Side-chain edits to an antibody Fv against ribonuclease VapC

This site on the bacterial ribonuclease VapC mixes aliphatic side chains with acidic and basic ones across helices, loops and strands. A binder has to cover the nonpolar surface while making up for the water it strips from the charged groups nearby.

Target sequence: MNGKCLLDTNIVIGLFAAEPAVMQGLREAEQVFIPSIVIGELYYGALHSTRAEENVVRIEQLVASSAILNCDVVTARHYGGIKNELRREGRPVPENDLWIAALALQYQLTLITRDKHFAEIPDLQ

Starting Fv: VH: QVQLVESGGGVVRPGRSLRLSCAASGFEFSKYAMNWVRQAPGKGLEWVAYINFDGSRKYYRDSVKGRFTISRDDSKNTLYLQMNSLRTEDTAVYYCARNYIGLNLEGSLVDTMDVWGLGTTVTVSS VL: DIVMTQSPLSLSVTPGEPASISCRSSQSVQRSNGNSFLDWYLQKPGHSPQLLIYLASNRFSGVPDRFSGSGSGTEYTLKISRVEAEDVGVYYCMQNFDYPRTFGQGTKLEIK

All structures and outcomes here were computed rather than measured, so each statement about binding rests on a predicted interface. Binder residues carry a VH or VL label, and numbering is sequential along each chain. The starting Fv served as the first running best.

VH D111->F decreased predicted affinity. The CDR-H3 aspartate had rested against target M23 and formed a salt bridge with target R27. The phenylalanine design could not be placed reliably, so its contacts were unknown, but losing the charge pair and adding bulk were both plausible costs.

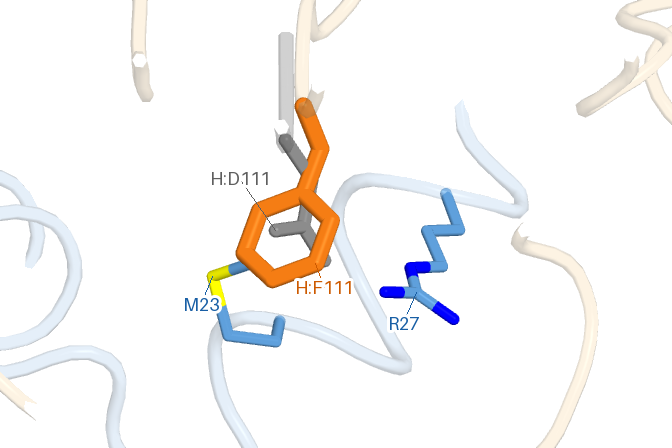
VH D111->F beside target M23 and R27, with the old side chain gray, the new one orange and target residues blue. Only one of the repeated predictions is pictured each time, with dashes for its possible hydrogen bonds; only those that persist from model to model count as bonds in the text.

VH L103->S was strongly disfavored by the calculation. This CDR-H3 leucine had nestled among target L15, V32 and I34, with a backbone hydrogen bond to target S65. No dependable binding geometry emerged with serine, which was probably too small and polar to cover that hydrophobic cluster.

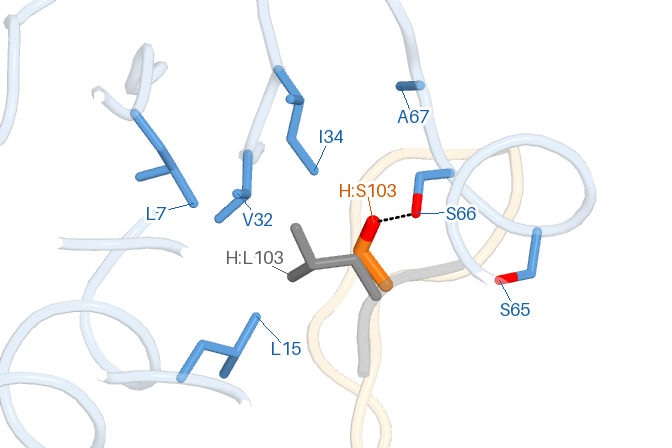
VH L103->S with target L15, V32, I34 and S65.

VH L105->Q left predicted affinity about the same, and leucine was kept. Both residues touched target S65 and made a backbone-to-backbone hydrogen bond with it. Glutamine gave up packing against target S66 and bonded to the backbone of target A64, while VH K31 lost its backbone hydrogen bond to target R58. These changes may have offset one another.

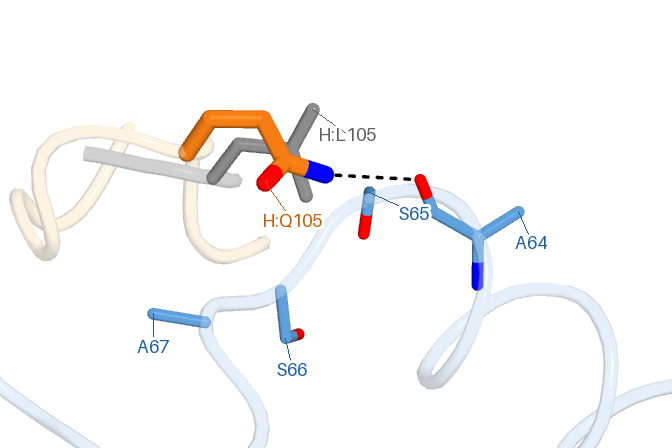
VH L105->Q alongside target A64, S65, S66 and A67.

With VH L103->Y, predicted affinity decreased sharply. The model offered no trustworthy arrangement to replace the leucine's contacts with target L15, V32 and I34. Since serine had also fared badly, the cluster seemed to need a particular shape as well as nonpolar surface, which a rigid, hydroxyl-tipped ring might not supply.

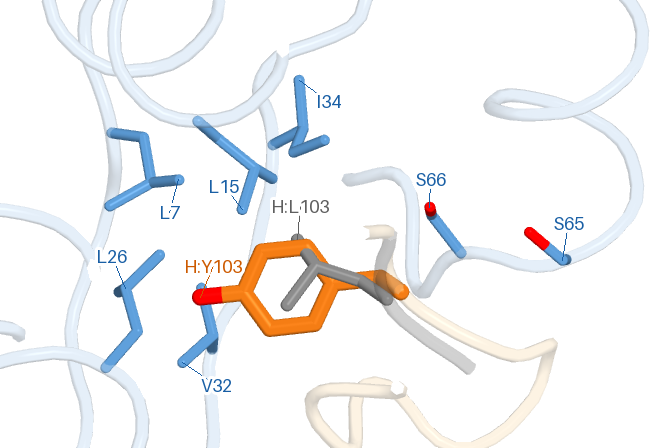
VH L103->Y laid onto the earlier design's pose, among target L7, L15, L26, V32 and I34.

The calculation disfavored VH G107->F. The glycine had joined CDR-H3 to a target strand through a main-chain hydrogen bond with target V32. The new design's placement was uncertain, but a large ring could have obstructed that close approach or ruled out a backbone conformation open to glycine.

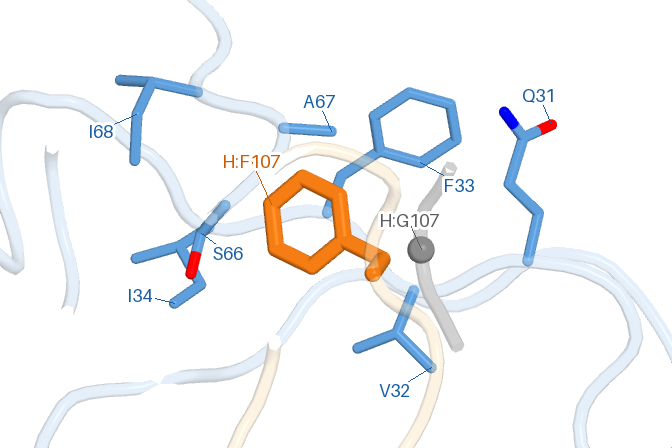
VH G107->F laid onto the earlier design's pose, near target Q31, V32, F33 and I34.

VL S32->Y, in CDR-L1, lowered predicted affinity. Serine had only grazed target E28, and the tyrosine design yielded no reliable complex. So faint an original contact did not explain the decrease.

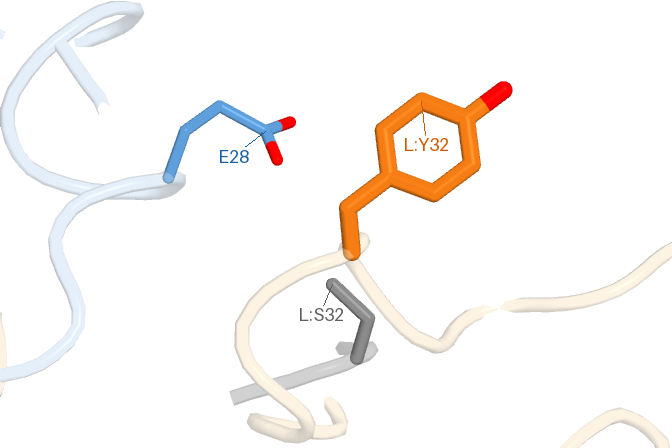
VL S32->Y next to target E28.

VH E28->T increased predicted affinity, and this design became the running best. The CDR-H1 glutamate had leaned on target R51 but also lay near the negative charge of target E54. Neutral threonine sat against E54 instead, which suggested relief of repulsion. Elsewhere, VH F53 gained contact with target F16, as did VL R31 with target R27.

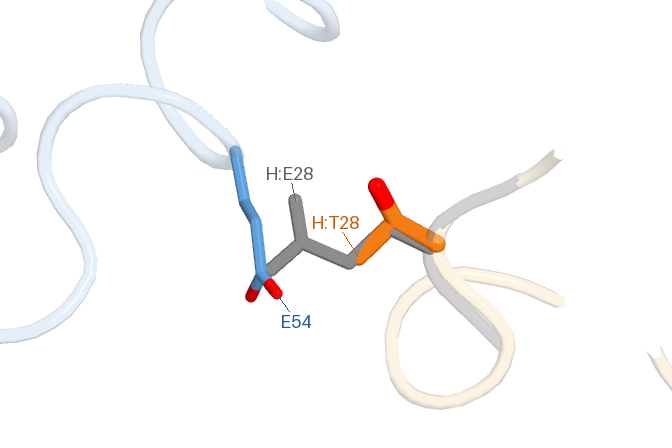
VH E28->T near target E54, with the old binder laid onto the new pose.

VH N104->S was disfavored by the calculation relative to the new running best. In this comparison both asparagine and serine merely brushed target S65, S66 and A67, leaving the result unexplained by contacts. An effect on the shape of CDR-H3 was one possibility.

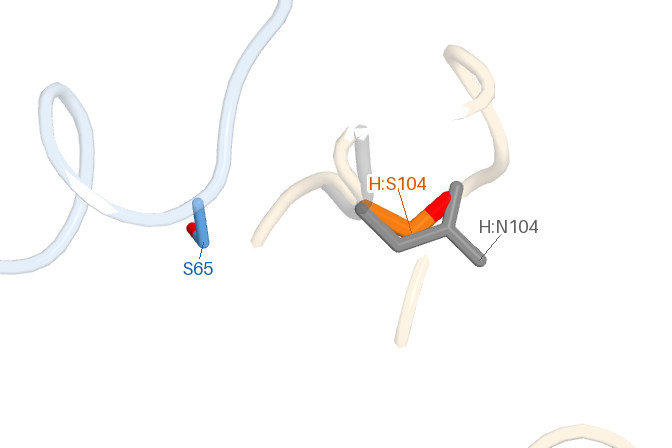
VH N104->S beside target S65.

VH L103->D brought a large decrease in predicted affinity. The leucine's hydrophobic contacts with target L15, V32 and I34 gave way to a complex that could not be modelled with confidence. A carboxylate in that position would presumably have to shed its water without finding a compensating charge.

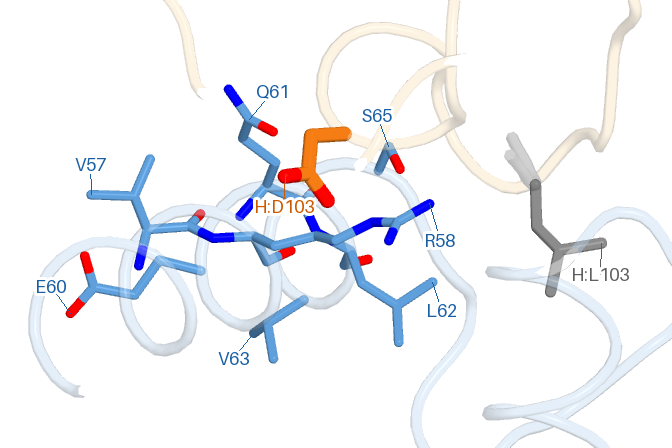
VH L103->D laid onto the earlier design's pose, with target R58, Q61, L62 and S65.

VH F53->P was strongly favored by the calculation and was carried forward with VH T28. In CDR-H2, phenylalanine had lain against target F16 and A17, whereas proline met target A17 and A18. Its compact ring may have fitted the two alanines more closely, and its constrained backbone may have steadied the loop.

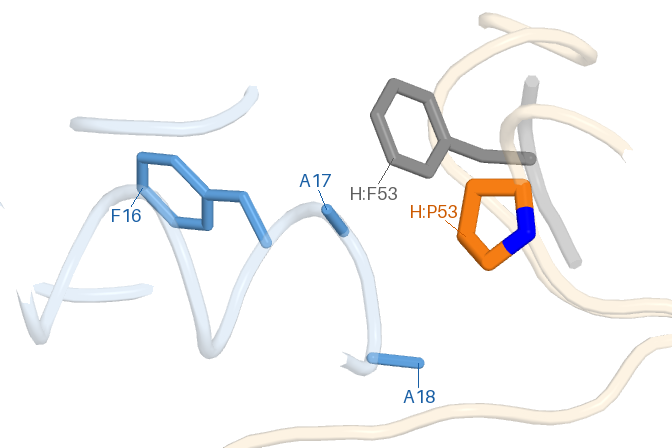
VH F53->P with target F16, A17 and A18.

VL N96->R made little difference to predicted affinity and was not retained. The CDR-L3 asparagine had made a backbone hydrogen bond to target R27, while arginine found no consistent partner. VH L103 picked up contact with target S66, and VL R101 no longer sat near the like-charged target R27, which perhaps balanced the lost bond.

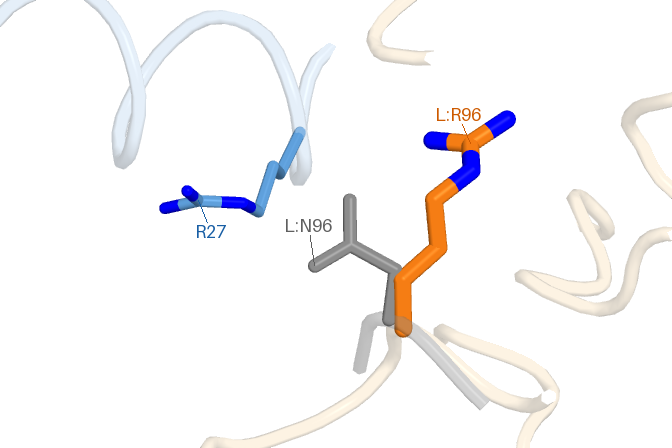
VL N96->R and target R27.

After VL R31->D, predicted affinity fell steeply. The CDR-L1 arginine had formed a salt bridge with target E28 and lain along target R27 despite their shared charge. Aspartate scarcely reached R27. VL N33 also lost its hydrogen bond to the R27 backbone and its packing against target E28 and A29, although VL F97 gained a backbone hydrogen bond to R27. The long, basic side chain appeared to anchor this part of CDR-L1.

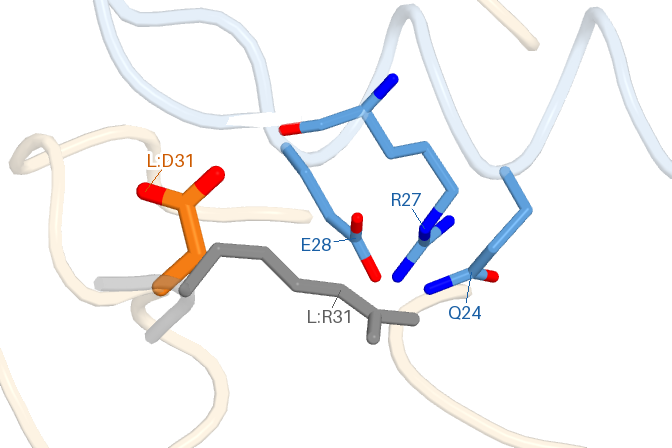
VL R31->D near target Q24, R27 and E28.

The calculation heavily disfavored VH P53->R. Arginine exchanged the proline's contacts with target A17 and A18 for target F16 and A17, the pattern phenylalanine had shown. VH N104 gained a main-chain hydrogen bond with target S65, but VH I101 lost its backbone bond to target R58 and VH D111 lost contact with target M23. This supported the inference that a small, constrained residue suited the position.

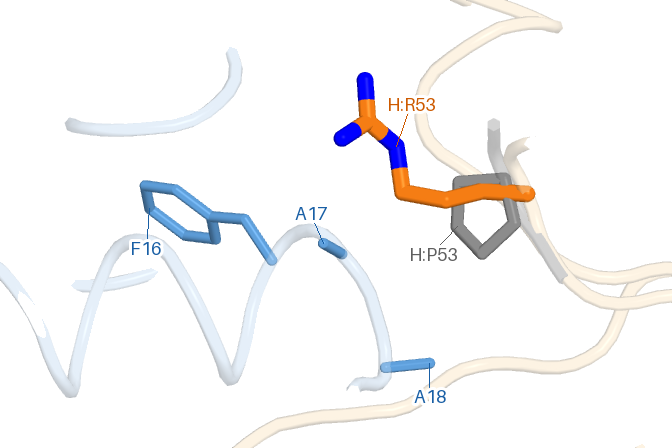
VH P53->R beside target F16, A17 and A18.

VH N52->Y decreased predicted affinity. The CDR-H2 asparagine had made only glancing contact with target A17 and A18. Tyrosine settled against target A18 and P20, and VL R101 was no longer close to target R27. These apparently helpful changes did not account for the outcome.

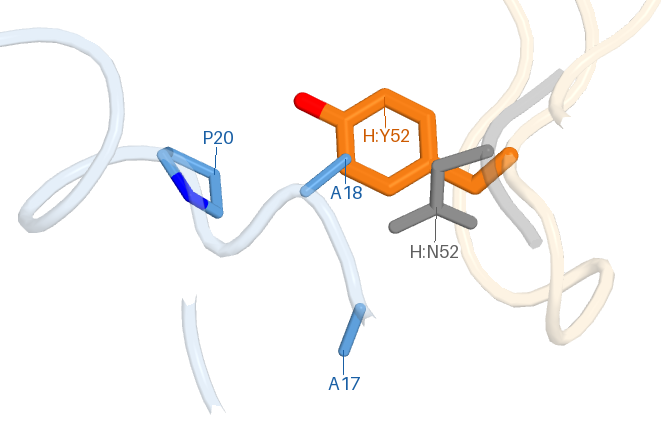
VH N52->Y with target A17, A18 and P20.

With VH K31->F, predicted affinity increased, giving a new running best. The CDR-H1 lysine had hydrogen-bonded to target N55 and touched target R58. Phenylalanine spread across target E54, N55 and R58, with a backbone hydrogen bond to R58. VH T28 gained a hydrogen bond to E54, while those from VH Y32 to target Q61 and from the VH I101 backbone to R58 were lost. Broader packing on the helix, and removal of a positive charge beside R58, probably outweighed the lost bonds.

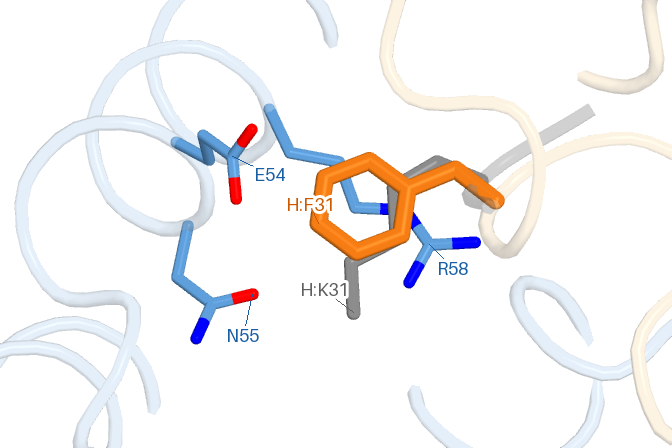
VH K31->F alongside target E54, N55 and R58.

VL N35->D was disfavored by the calculation. The CDR-L1 asparagine had lightly touched target A29, and aspartate kept no lasting contact, although VL N96 gained a backbone hydrogen bond to target R27. The contacts gave no clear reason for the decrease.

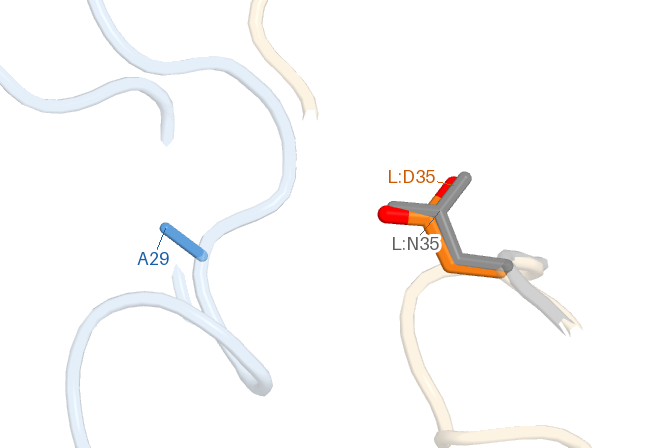
VL N35->D near target A29.

The best design overall carried VH E28->T + VH K31->F + VH F53->P. It had a confidently modelled interface and far higher predicted affinity than the starting Fv.

Final Fv: VH: QVQLVESGGGVVRPGRSLRLSCAASGFTFSFYAMNWVRQAPGKGLEWVAYINPDGSRKYYRDSVKGRFTISRDDSKNTLYLQMNSLRTEDTAVYYCARNYIGLNLEGSLVDTMDVWGLGTTVTVSS VL: DIVMTQSPLSLSVTPGEPASISCRSSQSVQRSNGNSFLDWYLQKPGHSPQLLIYLASNRFSGVPDRFSGSGSGTEYTLKISRVEAEDVGVYYCMQNFDYPRTFGQGTKLEIK

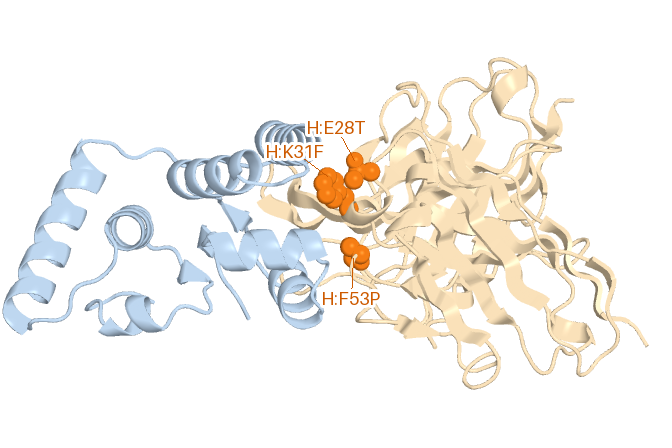
The whole final complex, with the target pale blue, the binder pale orange and side chains that differ from the start as orange spheres.

Taken together, the predictions favored a binder built around CDR-H3, with leucine at VH 103 against target L15, V32 and I34, glycine at VH 107 beside the target V32 backbone, and an acid at VH 111 paired with target R27. Asparagine was preferred to serine at VH 104, while VH 105 accepted leucine or glutamine. Around this core, the calculation favored arginine at VL 31 facing target E28, neutral threonine at VH 28 beside target E54, an aromatic ring at VH 31 across target E54, N55 and R58, and compact proline at VH 53 against target A17 and A18.

The changes most to avoid, by prediction, were a small polar, aromatic or acidic residue at VH 103, charge reversal at VL 31 and a large side chain at VH 53. Aromatic rings at VH 52, VH 107, VH 111 or VL 32 were also disfavored, as was an acid at VL 35.